# Replacements in a minibinder against a DUF4304 protein

The target is a DUF4304 domain-containing protein from Exiguobacterium.

Target sequence: MGIVPVGNRKMMTQAIKKIIVPELRKQGFKGSYPHFRRKQDTHQELLMFYITKYSENFYIETGVIPLTGYLNSEGDLIPPNKVTVFSLKGNERFIVGSDVVANHDGMYFVMKGLSSEEKHEQLAEEAFTYLKTSEPDWIARCSEWYKKLYESFDEEDA

Starting binder sequence: VVEQALEAIRRAGRTAPTLPDALAVVRAAFKLVNDAYRAQGPDGVSDEDYLRLARVVYRMLRRFQ

The predicted pose of the binder on its target:
């Protein structure tokens, strides 16, 4: 057991807020750290930053919901302005870079051992570059899941 | 149970006066199906049944936009 170093988590959060968040807002995302939403014509994209419990890594999770909101397993409709990636089932969440072998289920950004604001900012720059260059891939995966779940019924009136 | 839940949701989509009224029916329908799943497992209520419920709800929601 260990106490998570407050400085490392704090520095990483500050770096993400300084380097990545403004660029997300330029790209149409709205919200506040760690949860962001970008509305599209047919759906809403969700994005969340997650720093692991022991501050060894962070990663970016994504998902997609209908514009009307997210229907959870209890039959509750969560409004679109309140849905976060945490609202989704695990198999509806996609880690950015999940087809990258380096970290199993997706790209992890390793923050263990970083000790300065400058090092954390360098990592945030790398993460943002990866997020931007991989955008077509993670959007495609979210869209495939969205089509599978939400659009397959357009052909039949129930 | 699933067919009853689907019909209740469809009827609510046609007849409920407000979205909250329709959503109350949806919540009740999901409770019935979830209770059946807890009692019978996947042999009684399948993943496909849950997908059918969700699809009917999302179609209903289009009418209340």
């Amino acid at each position: 057991m260990g106490i998570v170093p407050v400085g490392n988590r704090k520095m990483m959060t500050q770096a993400i807020k300084k380097i990545i968040v403004p660029e997300l807002r330029k790209q149409g995302f709205k919200g506040s750290y760690p949860h962001f939403r970008r509305k599209q014509d047919t759906h809403q994209e969700l994005l969340m930053f997650y720093i692991t419990k022991y501050s060894e890594n962070f990663y970016i999770e994504t998902g997609v919901i209908p514009l009307t909101g997210y229907l959870n397993s209890e039959g509750d409709l969560i409004p679109p302005n309140k849905v976060t990636v945490f609202s989704l089932k695990g198999n509806e969440r996609f880690i950015v870079g999940s087809d990258v072998v380096a970290n199993h289920d997706g790209m992890y950004f390793v923050m263990k051992g970083l000790s300065s604001e400058e090092k954390h900012e360098q990592l945030a720059e790398e993460a943002f570059t990866y997020l931007k260059t991989s955008e077509p891939d993670w959007i495609a995966r979210c869209s495939e899941w969205y089509k599978k779940l939400y659009e397959s019924f357009d052909e039949e009136d129930a | 149970v699933v067919e009853q839940a689907l019909e209740a949701i469809r009827r609510a989509g046609r007849t409920a006066p407000t979205l909250p009224d329709a959503l109350a029916v949806v919540r009740a329908a999901f409770k019935l199906v979830n209770d059946a799943y807890r009692a019978q497992g996947p042999d009684g209520v399948s993943d496909e049944d849950y997908l059918r419920l969700a699809r009917v709800v999302y179609r209903m929601l289009r009418r209340f936009q």

All structures and changes in binding described here are computed, not measured.

## Step 1: Tyr58Trp and Gln65His

Do Tyr58Trp and Gln65His damage the interface?

Prediction: Yes, binding likely suffers greatly, and neither is kept.

No reliable bound structure emerges. The binder's Tyr58, in helix 3, sits against target Pro66, Leu71, Tyr150 and Phe153 and hydrogen-bonds to Leu71's backbone. Tryptophan is bulkier and lacks the hydroxyl, so it may fit poorly. Binder Gln65 only grazes target Thr68.

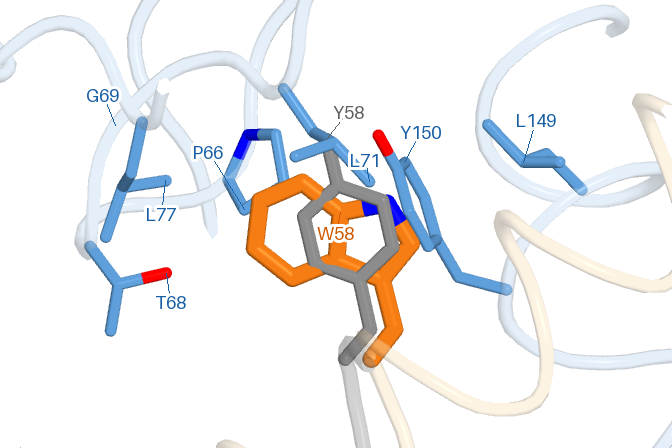
Tyr58Trp near target Pro66, Leu71 and Tyr150, with the old side chain gray, the new one orange and target residues blue. In every panel, a dashed line is a polar contact in that particular model; the text follows the consensus of the predictions, so the two can differ.

## Step 2: Leu51Tyr, Arg59Phe and Arg62Phe

Would you expect Leu51Tyr, Arg59Phe and Arg62Phe to help engage the target?

Prediction: No, they should severely hinder engagement, and are dropped.

The binder's placement becomes uncertain. Its Arg59 and Arg62 form salt bridges with target Asp157 and Asp154, which phenylalanine cannot replace. Tyrosine may also crowd target Leu149, which binder Leu51 touches.

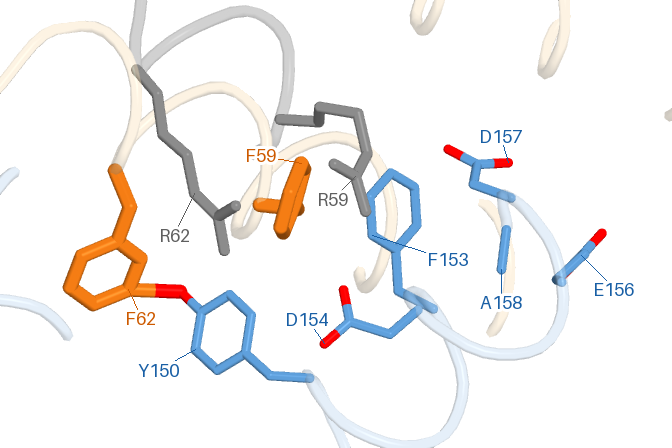
Arg59Phe and Arg62Phe near target Phe153, Asp154 and Asp157.

## Step 3: Phe30Tyr, Arg55Trp and Arg59His

Do Phe30Tyr, Arg55Trp and Arg59His compromise recognition?

Prediction: No, recognition is about the same, and the starting design stays.

In binder helix 2, Tyr30 preserves phenylalanine's contacts with target Leu71, Glu74 and Gly75. Trp55 gives up a hydrogen bond to target Ser152 but lies against Leu149 and Phe153. His59 loses the bridge to target Asp157, suggesting that it is dispensable.

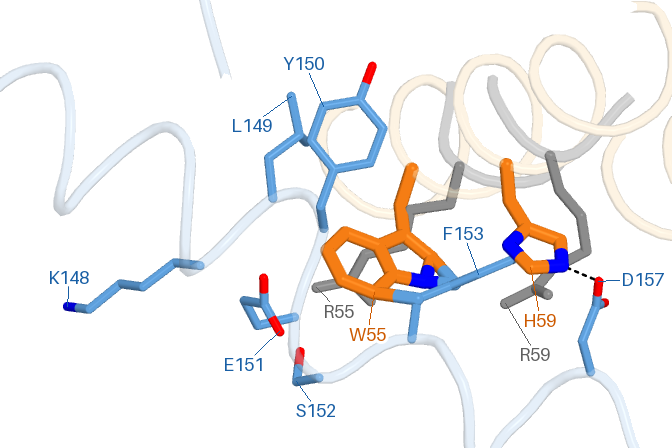
Arg55Trp and Arg59His near target Leu149, Ser152, Phe153 and Asp157.

## Step 4: Leu23Tyr, Phe30Leu and Tyr58Val

Can you tell whether Leu23Tyr, Phe30Leu and Tyr58Val damage the interface?

Prediction: Yes, binding likely suffers badly, so none is retained.

The model finds no convincing complex. Both binder rings touching target Leu71 give way to smaller side chains, probably leaving gaps, while position 23 grows beside target Leu77. Their separate effects are unknown.

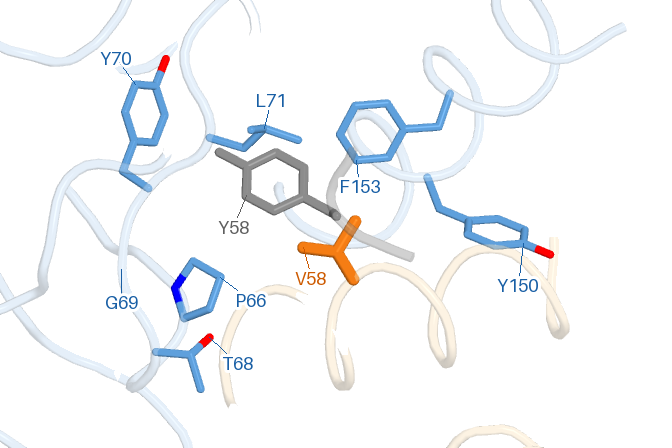
Tyr58Val near target Pro66, Leu71, Tyr150 and Phe153.

## Step 5: Arg10Glu, Arg27Met and Arg55His

Should Arg10Glu, Arg27Met and Arg55His help the binder engage?

Prediction: No, they should hinder it greatly, and are discarded.

No dependable binding arrangement appears. Methionine cannot maintain binder Arg27's salt bridge to target Asp76, and histidine may be too short for Arg55's bond to target Ser152. Binder Arg10, in helix 1, has no lasting target contact.

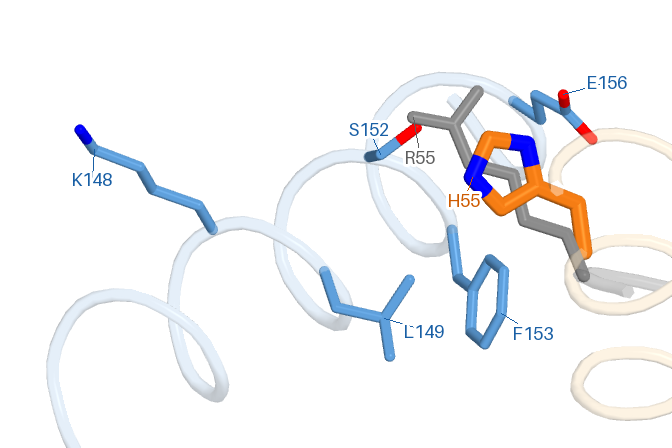
Arg55His near target Leu149, Ser152 and Phe153.

## Step 6: Ala5Gly, Asp21Glu and Tyr50His

Is recognition compromised by Ala5Gly, Asp21Glu and Tyr50His?

Prediction: No, recognition improves, and all three enter the best design so far.

Binder Tyr50, in helix 3, has no stable contact. His50 hydrogen-bonds to target Lys89 and the backbone of Leu71 and Asn72, and rests against Ser73. Its compact ring can donate and accept hydrogen bonds, which plausibly suits this polar patch. Positions 5 and 21 make no steady contact, but their contribution cannot be excluded.

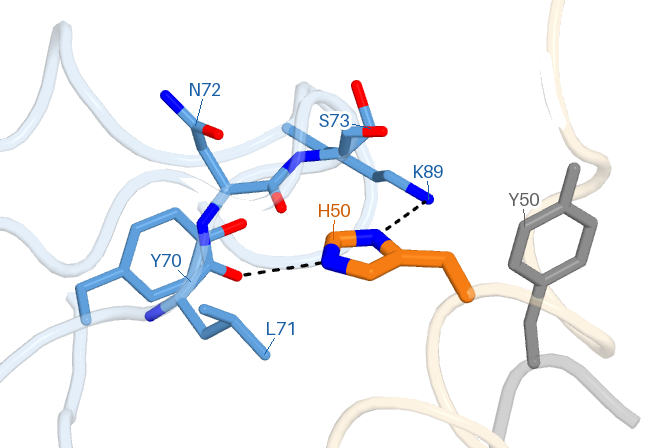
Tyr50His near target Leu71, Asn72, Ser73 and Lys89.

## Step 7: Ser46Trp and Arg55His

Do Ser46Trp and Arg55His harm the interface?

Prediction: Yes, binding likely suffers heavily, and both are set aside.

The complex cannot be modelled with confidence. Binder Arg55, which bonds to target Ser152, is shortened as in step 5. However, a large ring replacing Ser46, a binder loop residue without regular target contact, could also be responsible.

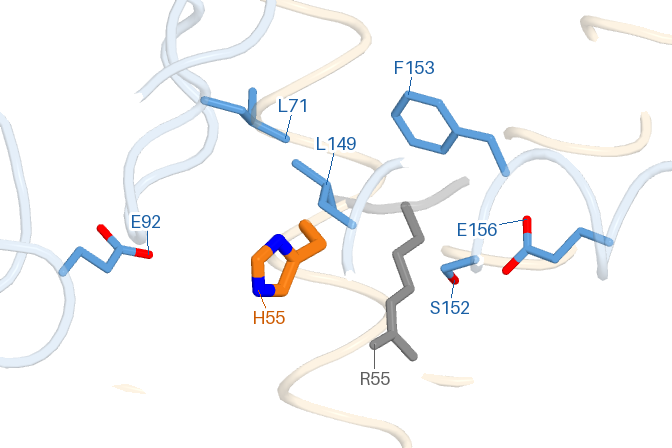
Arg55His near target Leu149, Ser152 and Phe153, with the variant laid onto the earlier design's pose.

## Step 8: Val45Ile and Arg62Lys

Would you expect Val45Ile and Arg62Lys to aid engagement?

Prediction: Yes, they should help, and both join the best design so far.

In the binder's loop, Val45 only brushes target Ser73, whereas the longer isoleucine settles against it, perhaps filling a gap. Lys62 gives up arginine's by now marginal contacts with target Phe153 and Asp157. Meanwhile, binder Arg55 switches its hydrogen bond from target Ser152 to Lys148's backbone.

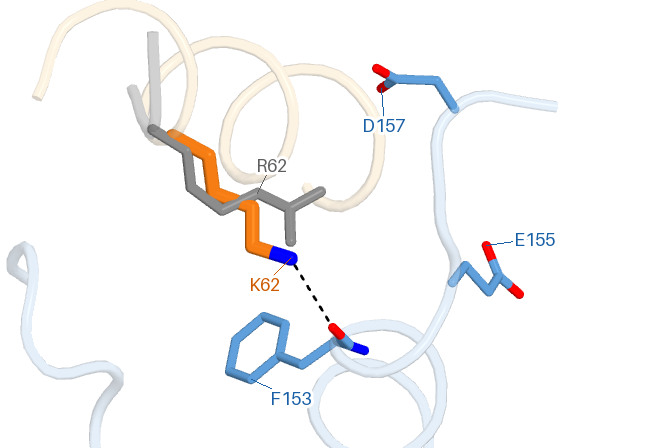
Arg62Lys near target Phe153, Glu155 and Asp157.

## Step 9: Phe30Trp, Leu61Phe and Lys62Tyr

Do Phe30Trp, Leu61Phe and Lys62Tyr compromise recognition?

Prediction: Yes, recognition is severely compromised, and none is adopted.

No trustworthy bound structure results. Binder Phe30 lies along target Leu71, Ser73, Glu74 and Gly75, and Leu61 meets target Leu77, so larger side chains may overfill these sites. Lys62 has no persistent contact to lose.

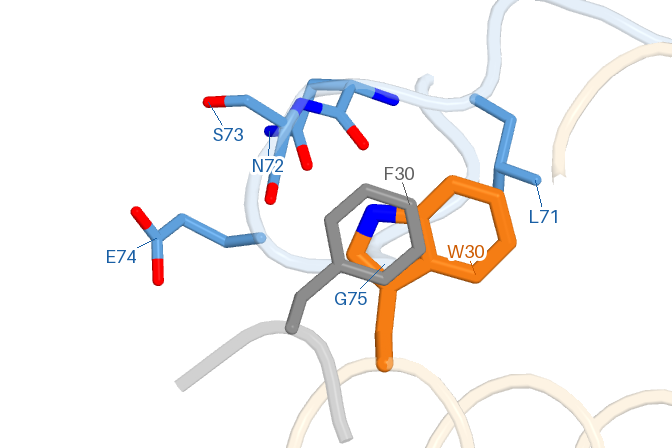
Phe30Trp near target Leu71, Ser73, Glu74 and Gly75.

## Step 10: Ala28Glu and His50Tyr

Would Ala28Glu and His50Tyr damage the interface?

Prediction: Yes, binding likely suffers, so the pair is dropped.

Binder Tyr50 still bonds to target Leu71's backbone but loses histidine's hydrogen bonds to Asn72 and Lys89. That is the likelier cause, since position 28 in helix 2 has no steady contact either way.

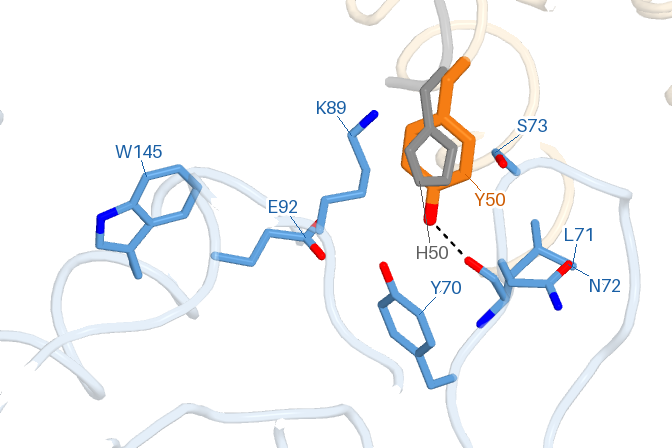
His50Tyr near target Leu71, Asn72, Ser73 and Lys89.

## Step 11: Phe30Leu and Tyr58Leu

Should Phe30Leu and Tyr58Leu help engage the target?

Prediction: No, they should strongly hinder engagement, and neither is kept.

Binder Leu30 still touches target Glu74 and Gly75 but loses Leu71 and Ser73. Leu58 meets target Pro66 and Tyr150 but loses Leu71, Leu149, Phe153 and the backbone hydrogen bonds to Gly69 and Leu71. Hydrophobicity alone seems insufficient without the rings' reach and tyrosine's hydroxyl.

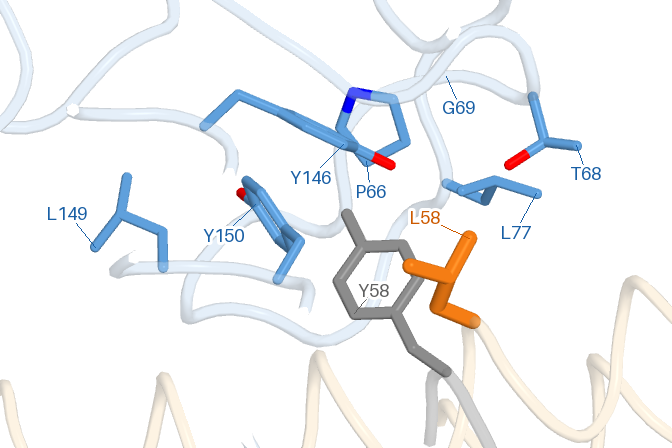
Tyr58Leu near target Pro66, Gly69, Leu149 and Tyr150.

## Step 12: Leu23Ile, Arg27Ala and Arg63His

Is recognition compromised by Leu23Ile, Arg27Ala and Arg63His?

Prediction: Yes, recognition is badly compromised, and all are discarded.

The binder finds no well-defined position. Isoleucine branches nearer the backbone and may disturb Leu23's fit against target Leu77. Binder Arg27 now only skims target Glu74 to Asp76, and Arg63 lacks stable contacts, so the contacts hardly explain so large a loss.

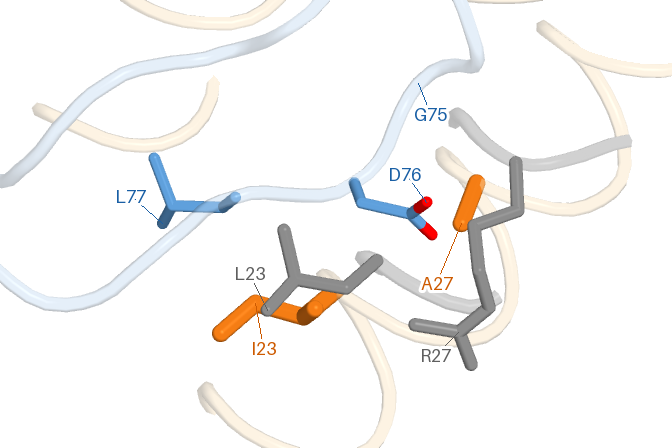
Arg27Ala and Leu23Ile near target Gly75, Asp76 and Leu77, with the variant laid onto the earlier design's pose.

## Step 13: Leu51Gln, Arg55Lys and Arg63Gln

Can you tell whether Leu51Gln, Arg55Lys and Arg63Gln damage the interface?

Prediction: Yes, binding likely suffers greatly, so none carries forward.

The binder shifts. Its polar Gln51 loses leucine's contacts with Trp145, Lys148 and Leu149 on the target helix, a surface that probably prefers a nonpolar partner. Lys55 touches target Phe153 instead of bonding to Lys148's backbone. Position 63 remains uninvolved.

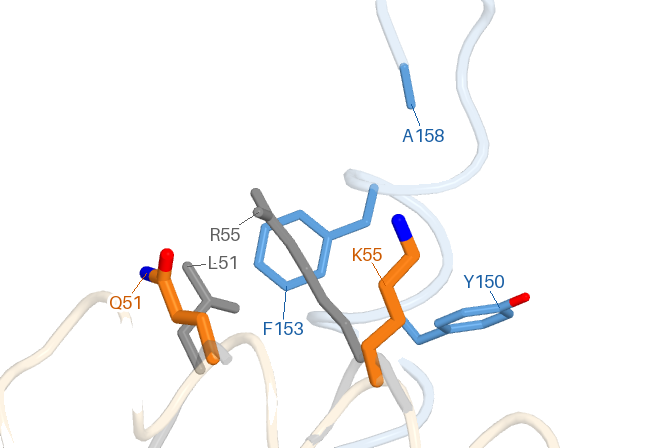
Arg55Lys and Leu51Gln near target Tyr150 and Phe153, with the old binder laid onto the new pose.

## Step 14: His50Tyr and Lys62Arg

Would you expect His50Tyr and Lys62Arg to help engagement?

Prediction: No, they should hinder it, and neither is retained.

Binder Tyr50 again loses the bonds to target Asn72 and Lys89, while neither residue at 62 holds a contact. A similar outcome with a different companion replacement strengthens the case for histidine.

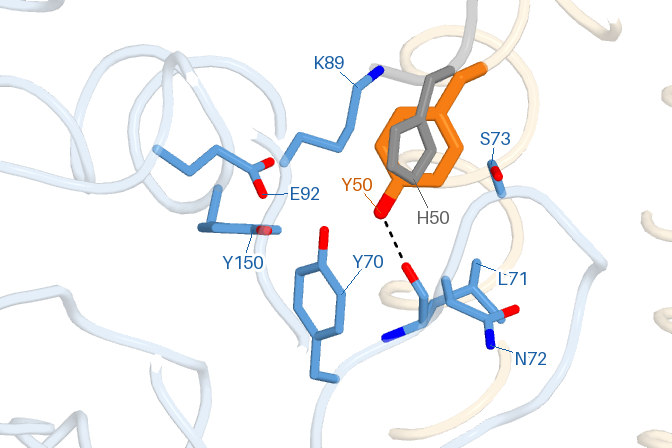
His50Tyr near target Leu71, Asn72, Ser73 and Lys89.

## Step 15: Ile45Val and His50Tyr

Do Ile45Val and His50Tyr compromise recognition?

Prediction: Yes, recognition is greatly compromised, and both are dropped.

Neither binder position keeps a steady contact. Salt bridges from binder Arg38 to target Glu74 and binder Asp47 to target Lys89 also disappear, although Arg27 regains target Asp76. The loss exceeds those in steps 10 and 14, suggesting that Ile45 helps secure this region.

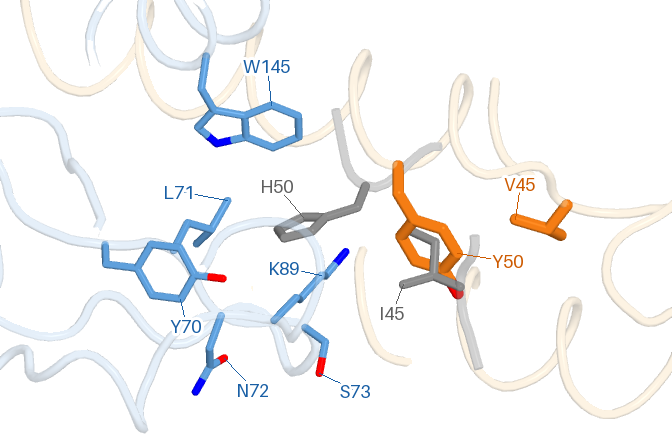
His50Tyr and Ile45Val near target Asn72, Ser73 and Lys89.

## Step 16: Arg38Met, Leu51Asn and Arg63His

Do Arg38Met, Leu51Asn and Arg63His damage the interface?

Prediction: Yes, binding likely suffers severely, and none is adopted.

In binder helix 2, uncharged Met38 loses the bridge to target Glu74. Polar Asn51 keeps target Leu149 but loses Trp145 and Lys148, and position 63 stays uninvolved. Binder Phe30 and Ile45 also leave target Ser73, suggesting a wider loosening.

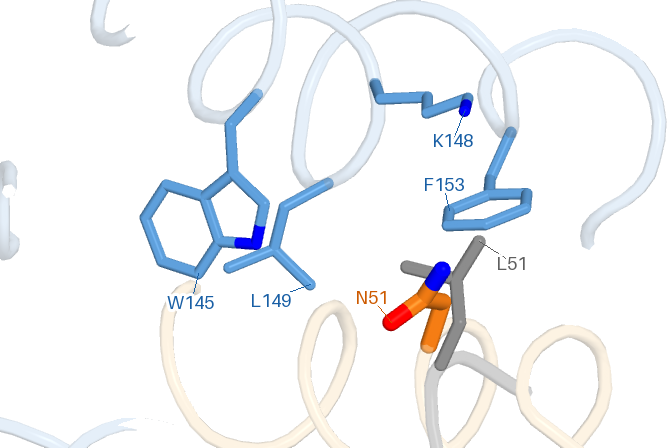
Leu51Asn near target Trp145, Lys148 and Leu149.

## The final design

The best design overall comes from step 8 and carries Ala5Gly, Asp21Glu, Val45Ile, Tyr50His and Arg62Lys. It is predicted to bind far better than the start, with a confidently modelled interface.

Final binder sequence: VVEQGLEAIRRAGRTAPTLPEALAVVRAAFKLVNDAYRAQGPDGISDEDHLRLARVVYRMLKRFQ

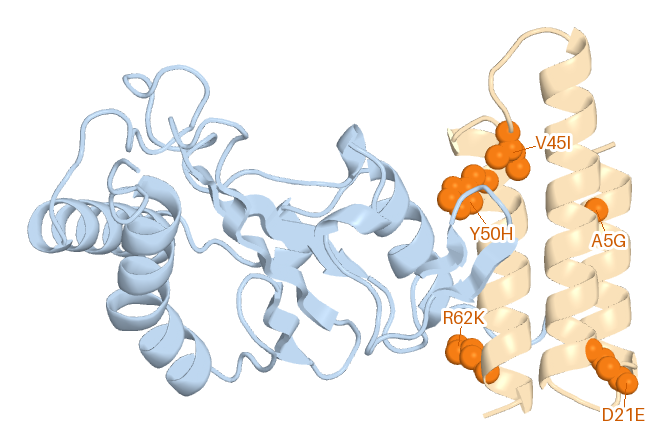
The final complex, with the target pale blue, the binder pale orange and side chains that differ from the start as orange spheres.

## What this target wants

Because replacements came in groups, these preferences are inferences. Around target Leu71, the predictions favor aromatic binder residues: tyrosine at 58, which also bonds to the backbone, and phenylalanine or possibly tyrosine at 30, supported by Val57. They favor leucines at 23 and 61 against target Leu77, and at 51 against Trp145, Lys148 and Leu149.

For polar contacts, they favor binder His50 bonding to target Leu71, Asn72 and Lys89, with Ile45 and Asn34 at target Ser73. The favored design also pairs binder Arg38 with target Glu74, Asp47 with Lys89, and Arg55 with Lys148's backbone. The starting salt bridges from binder positions 27, 59 and 62 appear less important.

The predictions argue against smaller aliphatic residues or tryptophan at binder positions 30 and 58, polar residues at 51, histidine at 55 and tyrosine at 50.